Client: The target is the major capsid protein: MPTTTIFDTANIVRSCPNKAVSAIVDSSYPGVLVDGKKYIKAGTLVAGNGGSIFDDRTKAVVENKTEPEGIVLYDVDLTIDNTVSVLYAGEVYKDKVNGGDVTDTVKKALPLVKFISEK

The starting design is an 83-residue minibinder: SEEILKELIKKLLEERGLRPAKMYYVEKDGDIAVFVDLEDEGKHAIANIRKEGNKIMIYLRTPDGNEYVDNEEIKEAAEKLLQ

Folding the sequences together gives this model.
């Protein structure tokens, strides 16, 4: 029986359609330590390291707070899975973006994403 | 080969009612990932395959949920690629 993990998805996107692609997290990404496990958190702004993931679907991603290509959709335990779902289109709550403010630069880098205030 | 692994993952996803459109094989840092774009726009699946000790672990992520997969054909194909 398949299980759906909606834990952090429900926390960063508005209840609406969204589009995401898969990507590998680059081994250079240091991660966030939670309960002795290394994670990449939902809401992390990422981009391909040394090129676009949309030009090369095999390119690994790192955190990129200035020219992101997308937003990590779910928390992932990097000790068991080095892959992530990267949202590139949809409605995202601004205060759920991890590691930085949603600046005008970020908004321009993610033209298919609507950043929404909860208040 | 990479193509054999892709075909086995394709069959696995089709058995689950999914419709793979494009598949990408990626090998990085001793792990294998097969990225799958589904025909349903914006939807994808991921098979992450790694060797943990003497075991091949297959972690499948789909829009319907995530699961560890116990499939001998996939394990054999992956083992050859991970050597």
């Amino acid at each position: 029986m398949p299980t759906t993990t909606i834990f952090d998805t429900a926390n960063i996107v508005r209840s609406c359609p969204n589009k995401a692609v898969s990507a590998i997290v680059d081994s250079s990404y240091p991660g966030v330590l939670v309960d002795g496990k290394k994670y990449i958190k939902a809401g992390t702004l990422v981009a391909g390291n040394g090129g676009s993931i949309f030009d090369d679907r095999t390119k690994a991603v790192v955190e990129n707070k200035t020219e992101p290509e997308g937003i990590v959709l779910y928390d992932v335990d990097l000790t068991i899975d080095n892959t992530v779902s990267v949202l590139y289109a949809g409605e995202v709550y601004k205060d759920k973006v991890n590691g930085g403010d949603v600046t005008d630069t970020v908004k321009k880098a993610l033209p298919l994403v609507k950043f929404i205030s909860e208040k | 080969s990479e193509e054999i692994l892709k075909e086995l993952i394709k069959k696995l996803l089709e058995e689950r009612g999914l419709r793979p459109a494009k598949m990408y094989y990626v090998e990085k840092d001793g792990d294998i990932a097969v990225f799958v774009d589904l025909e349903d726009e914006g939807k994808h699946a991921i098979a992450n395959i790694r060797k943990e000790g003497n075991k091949i672990m297959i972690y499948l992520r789909t829009p319907d949920g995530n699961e560890y997969v116990d499939n001998e054909e996939i394990k054999e194909a992956a083992e050859k690629l991970l050597q």

How does it sit on the target?

Consultant: All the structures and outcomes here are computed predictions, untested by experiment. The binder lays its sheet against the target. In the middle, binder Val26, Ala33 and Phe35 gather around target Ile24, while binder His44 and Ile46 cover target Ser22 and its neighbors. Around them, binder Asp37, Glu41 and Arg61 form salt bridges with target Arg57, Lys19 and Asp81, respectively.

Client: What does mutating binder Asp37 to Pro do?

Consultant: Predicted binding is greatly reduced, and the variant has no reliable placement. Proline cannot keep the salt bridge to target Arg57, and it probably also distorts the binder's second strand.

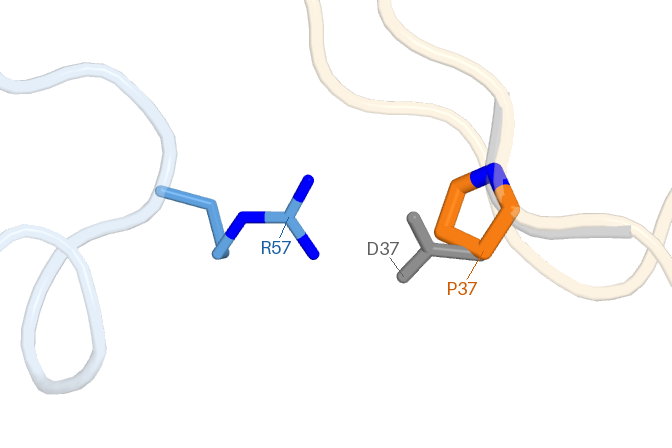
Asp37 to Pro is overlaid on the earlier pose near target Arg57, with the old side chain gray, the new one orange and target residues blue. These views use one predicted model apiece and draw its polar contacts as dashes; the text goes by what most predictions agree on, which may be fewer bonds.

Client: And Tyr24 to Arg with Ala33 to Leu?

Consultant: The pair is predicted to impair binding severely, leaving the pose uncertain. Binder Tyr24 rests on target Arg57, which another arginine may repel, while leucine may crowd target Ile24 where alanine fits. Either mutation could be responsible.

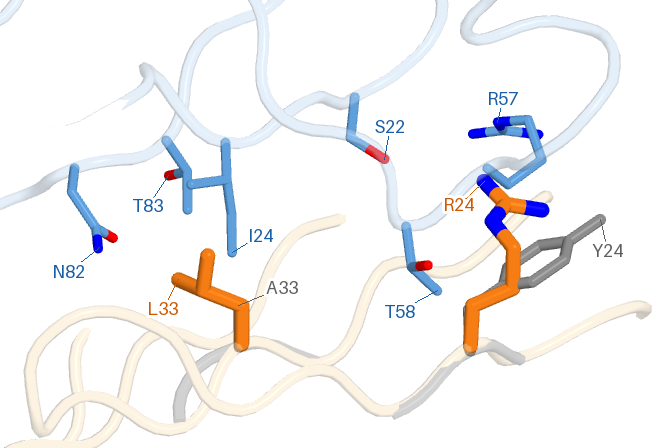
Tyr24 to Arg and Ala33 to Leu are overlaid on the earlier pose near target Arg57 and Ile24.

Client: What about Val26 to Ser?

Consultant: Predicted binding is reduced, with no dependable pose. Valine packs against target Ile24 and Thr58, and a small, polar serine probably covers that patch poorly.

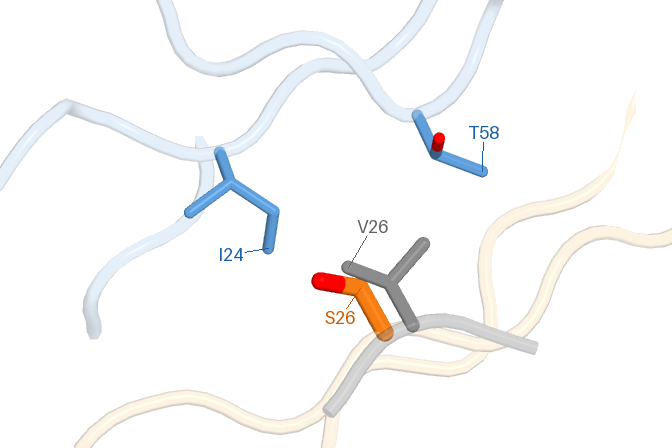
Val26 to Ser is shown beside target Ile24 and Thr58.

Client: How does Gly42 to Glu fare?

Consultant: It is predicted to impair binding. This loop glycine makes a backbone hydrogen bond with target Ala20. The variant's placement is unclear, but a side chain may crowd the loop or disfavor the shape that bond needs.

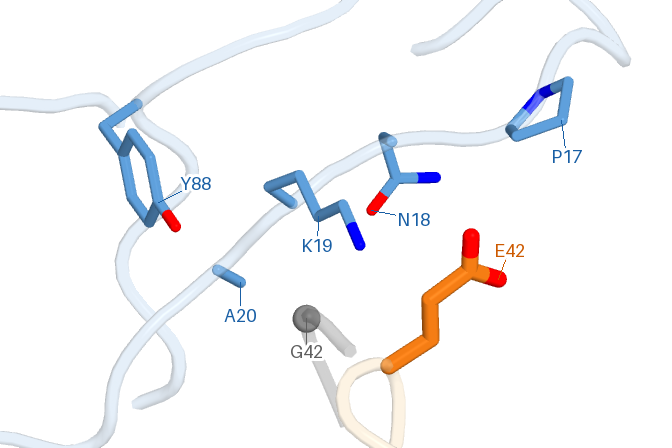
Gly42 to Glu is shown near target Asn18, Lys19 and Ala20.

Client: And Ile46 to Tyr?

Consultant: Predicted binding is improved, making this the best design so far. On the third strand, tyrosine keeps isoleucine's contacts with target Ser22 and Thr83, reaches Val84, and hydrogen bonds to Asp81 and the Thr83 backbone. The longer side chain may fill this site better, though neighboring contacts also shift.

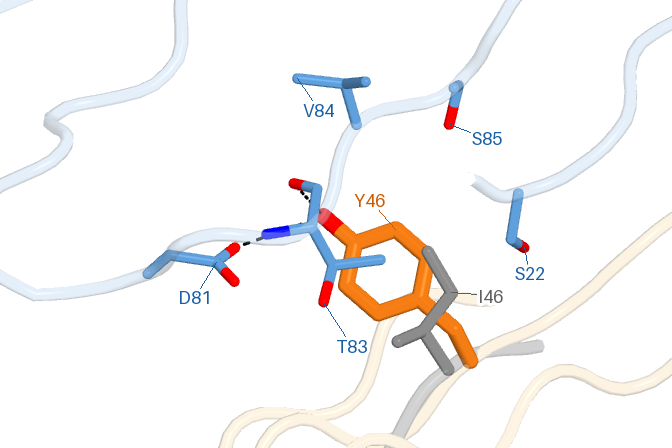
Ile46 to Tyr is shown with target Ser22, Asp81, Thr83 and Val84.

Client: With Tyr46 kept, what about Arg61 to Glu plus Gly65 to Leu?

Consultant: Predicted binding falls sharply, and no clear pose emerges. In the best design so far, binder Arg61 pairs with target Asp8 and leans on Tyr74, so reversing its charge plausibly causes repulsion. Binder Gly65 has no stable target contact, but leucine there could disturb the fold, and the two effects cannot be separated.

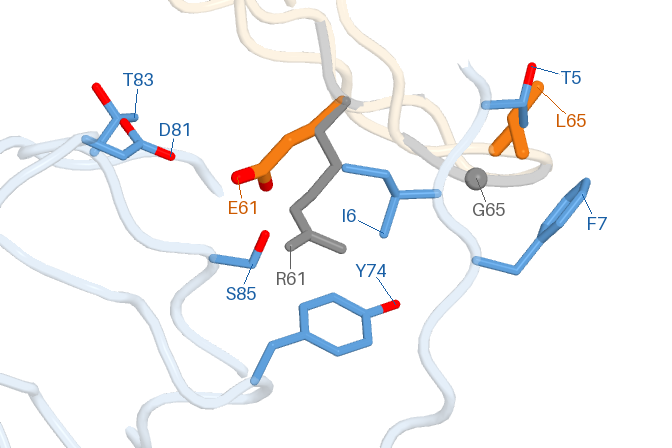
Arg61 to Glu and Gly65 to Leu are overlaid on the earlier pose near target Ile6, Tyr74 and Asp81.

Client: What does Asn48 to Thr do?

Consultant: Predicted binding is essentially unchanged, so Asn48 stays. Both residues touch target Asp81 and hydrogen bond to Thr83. Threonine adds a bond to Asp81, perhaps offset by binder Asp31 losing its hold on target Asn82.

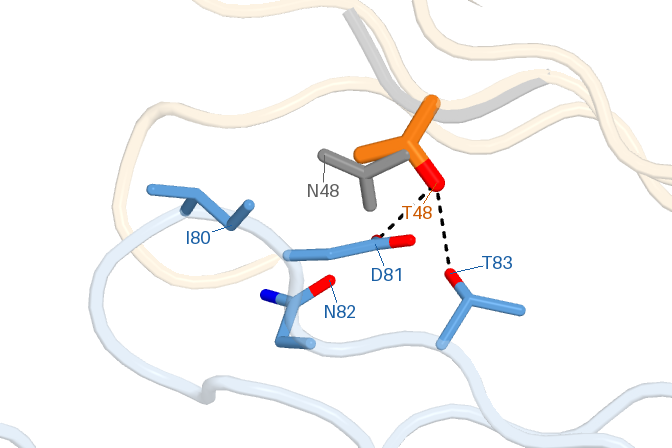
Asn48 to Thr is shown with target Asp81, Asn82 and Thr83.

Client: And Ala33 to Gly?

Consultant: It is predicted to impair binding greatly, and the binder cannot be placed reliably. The methyl group that meets target Ile24 is gone, and glycine's flexibility may also loosen the second strand.

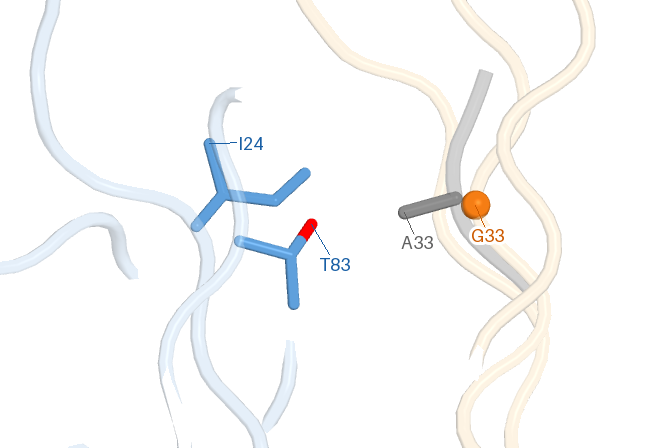
Ala33 to Gly is shown beside target Ile24 and Thr83.

Client: How about Asn66 to Leu?

Consultant: Predicted binding stays about level, and the mutation is not kept. Asparagine, on the fifth strand, only grazes the target, whereas leucine packs against target Ile6 and pairs with its backbone. Those additions bring no net gain, possibly because contacts around target Asp81 rearrange too.

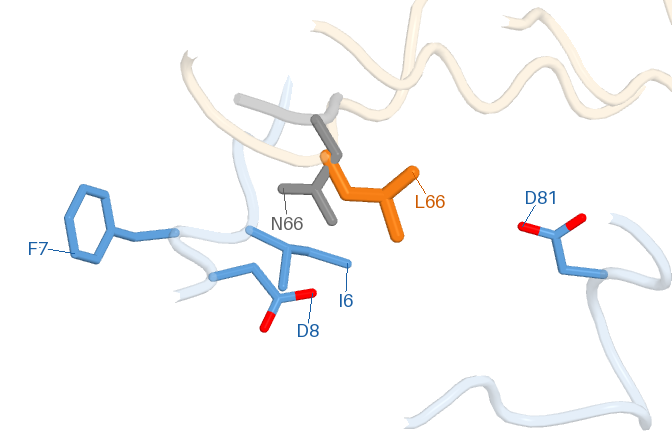
Asn66 to Leu is shown with target Ile6, Asp8 and Asp81.

Client: What about Asp31 to Arg together with His44 to Phe?

Consultant: Predicted binding is reduced. Arginine trades a hydrogen bond with target Asn82 for bonds to the backbone of Thr79 and Ile80. Phenylalanine still touches target Ala20 and Ser85, but loses histidine's hydrogen bond to Ser85 and its contact with Val21. This variant alone cannot show which mutation costs binding.

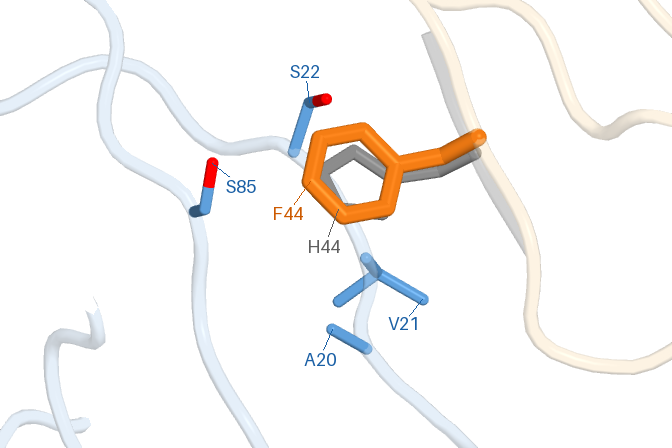
His44 to Phe is shown with target Ala20, Val21, Ser22 and Ser85.

Client: And Phe35 to Gln with Asn48 to Glu?

Consultant: Predicted binding drops steeply, with no trustworthy pose. Binder Phe35 covers target Ser22, Ala23, Ile24 and Thr83, a surface that polar glutamine may suit poorly. Glutamate at 48 would also put a negative charge beside target Asp81. Either or both could matter.

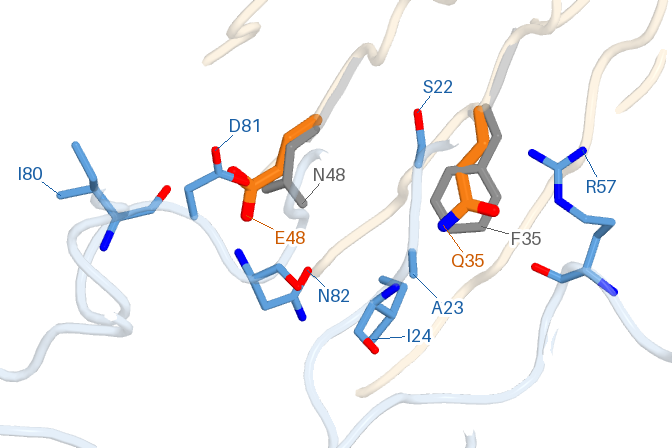
Phe35 to Gln and Asn48 to Glu are overlaid on the earlier pose near target Ser22, Ile24 and Asp81.

Client: What happens with Asp29 to Ala?

Consultant: It is predicted to impair binding severely, and the placement becomes uncertain. This loop aspartate only brushes target Ser27, so the contacts do not explain the loss. It may help shape the binder's own turn.

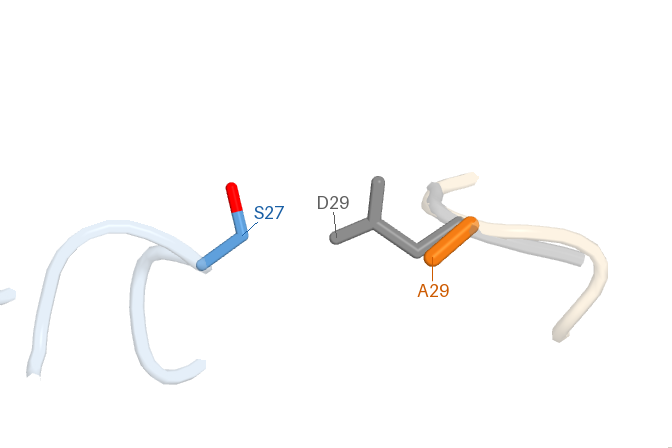
Asp29 to Ala is overlaid on the earlier pose near target Ser27.

Client: And Asp31 to Arg by itself?

Consultant: Predicted binding is improved, and Arg31 joins Tyr46 in the best design so far. Where aspartate bonds to target Asn82, arginine reaches the Thr79 backbone and lies against Ile80. A long, positive hydrogen bond donor plausibly suits this loop, which also carries Asp81. The result points to His44 to Phe as the harmful half of the earlier pair.

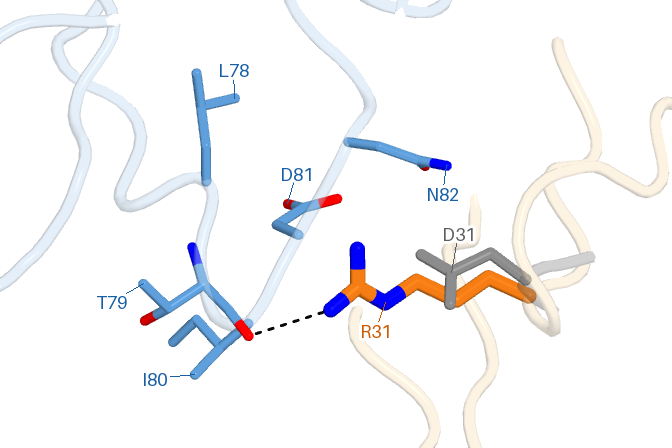
Asp31 to Arg is shown with target Thr79, Ile80 and Asn82.

Client: What does Asn66 to Tyr do?

Consultant: It is predicted to improve binding and is carried forward. Asparagine has no lasting contact here, while tyrosine packs against target Ile6, pairs with its backbone and hydrogen bonds to Asp81. Leucine makes the same Ile6 contacts without benefit, so the ring or the bond to Asp81 may be the difference, although that variant also lacks Arg31.

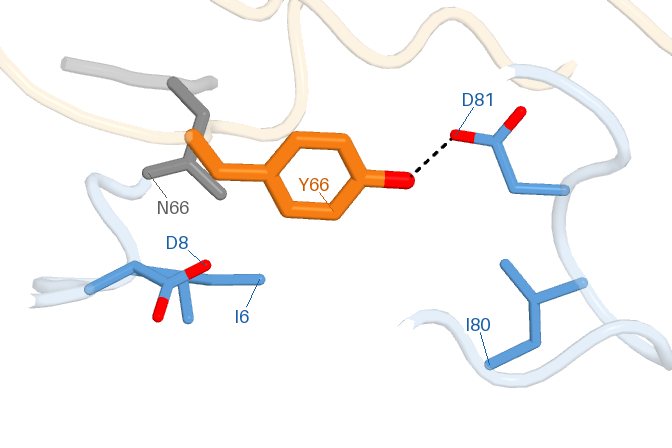
Asn66 to Tyr is shown with target Ile6, Ile80 and Asp81.

Client: How does Phe35 to Leu fare?

Consultant: Predicted binding is improved, and this becomes the best design so far. Leucine keeps the contacts with target Ser22 and Ala23 but gives up Ile24 and Thr83. Meanwhile binder Lys28 gains a salt bridge to target Asp26, and binder His44 meets target Ser22. A smaller hydrophobic side chain may let its neighbors settle better.

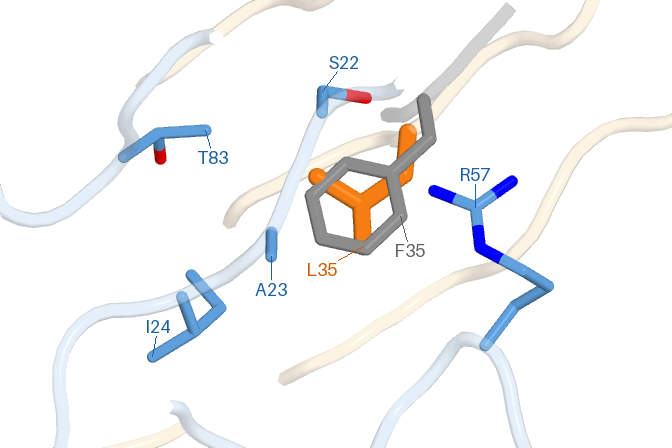
Phe35 to Leu is shown with target Ser22, Ala23, Ile24 and Thr83.

Client: And Lys28 to His?

Consultant: There is little change in predicted binding, so Lys28 remains. Histidine exchanges the salt bridge with target Asp26 for packing against Ile24 and Asp26 and a bond to the Ser27 backbone, apparently an even trade.

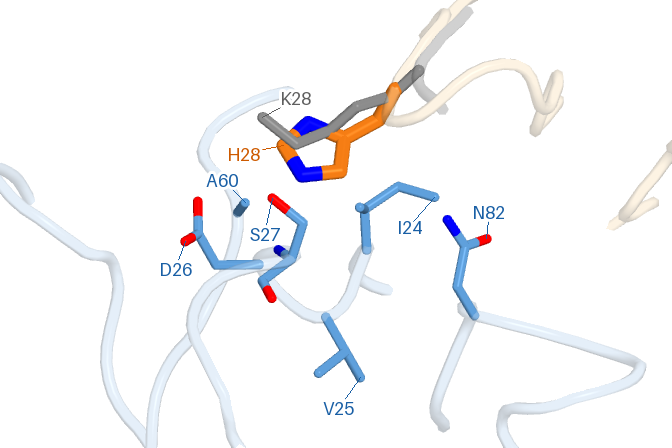
Lys28 to His is shown with target Ile24, Asp26 and Ser27.

Client: What about Tyr46 to Phe?

Consultant: Predicted binding is about the same, and tyrosine stays. Phenylalanine still covers target Ser22 and Thr83, but loses the Val84 contact and the hydrogen bonds to Asp81 and Thr83. That suggests tyrosine's advantage over isoleucine comes more from its size and shape than from its hydroxyl.

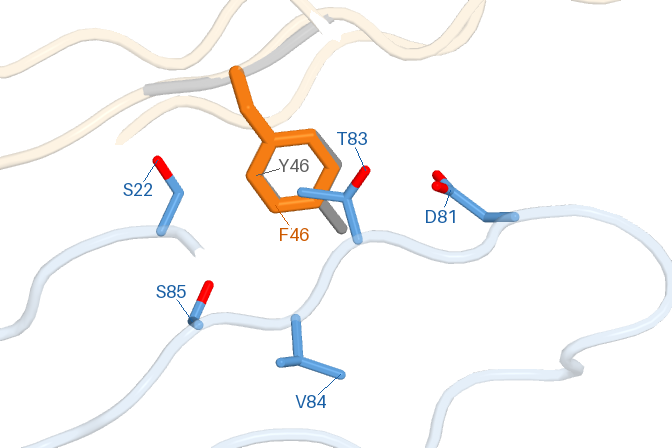
Tyr46 to Phe is shown with target Ser22, Asp81, Thr83 and Val84.

Client: And Lys28 to Arg?

Consultant: Predicted binding is effectively unchanged, so the mutation is dropped. Arginine only skims target Ile24, Asp26 and nearby residues, which implies that lysine's salt bridge to Asp26 contributes little.

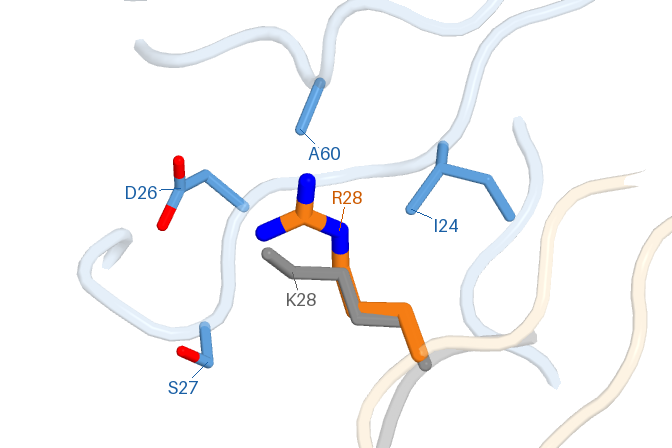
Lys28 to Arg is shown with target Ile24, Asp26 and Ala60.

Client: What about Tyr46 to Lys with Tyr59 to Leu?

Consultant: Together they are predicted to improve binding, and both are kept. Lysine preserves the packing against target Ser22, Thr83 and Val84, bonds to both the backbone and side chain of Thr83, and replaces the hydrogen bond to Asp81 with a salt bridge. On the fourth strand, binder Tyr59 touches target Ile80, whereas leucine also meets Ile6 and Asp81. Charge pairing and closer packing could each help, but neither mutation is tested alone.

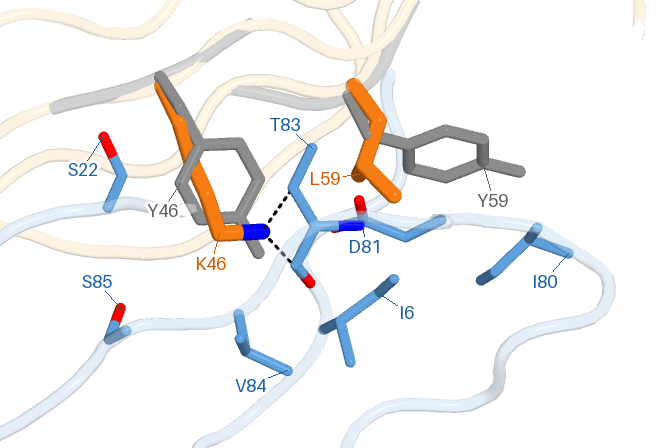
Tyr46 to Lys and Tyr59 to Leu are shown with target Ile6, Ile80, Asp81 and Thr83.

Client: Which design ranks highest overall?

Consultant: The one combining Asp31 to Arg, Phe35 to Leu, Ile46 to Lys, Tyr59 to Leu and Asn66 to Tyr. Its predicted binding is greatly improved over the start, and its interface is modelled with confidence.

Its sequence is: SEEILKELIKKLLEERGLRPAKMYYVEKDGRIAVLVDLEDEGKHAKANIRKEGNKIMILLRTPDGYEYVDNEEIKEAAEKLLQ

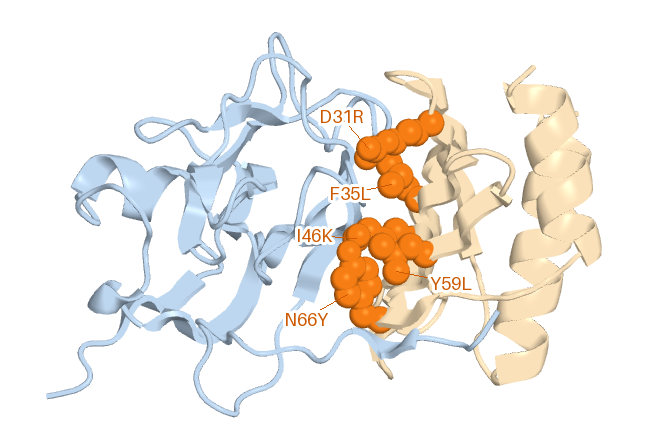
The whole complex shows the target in pale blue and the binder in pale orange, with side chains that differ from the start as orange spheres.

Client: So what does this target want from a binder?

Consultant: The predictions favor a sheet with compact hydrophobic residues, binder Val26, Ala33 and Leu35, facing the target strand from Ser22 to Ile24. Toward the target loop around Asp81, they favor long hydrogen bond donors: binder Arg31, Tyr66 and Lys46, the last in combination with Leu59. Binder Tyr66 and Leu59 also cover target Ile6.

They favor keeping binder Gly42 and His44 against target Ala20 and Ser85, binder Asp37 and probably Tyr24 against target Arg57, and probably binder Arg61 against target Asp8. Binder Asp29 matters for reasons that remain unclear, while position 28 tolerates histidine or arginine and position 48 tolerates threonine. They disfavor introducing proline or glycine into the second strand, putting small polar residues over target Ile24 and, judging only from paired mutations, placing like charges opposite target Arg57, Asp8 or Asp81.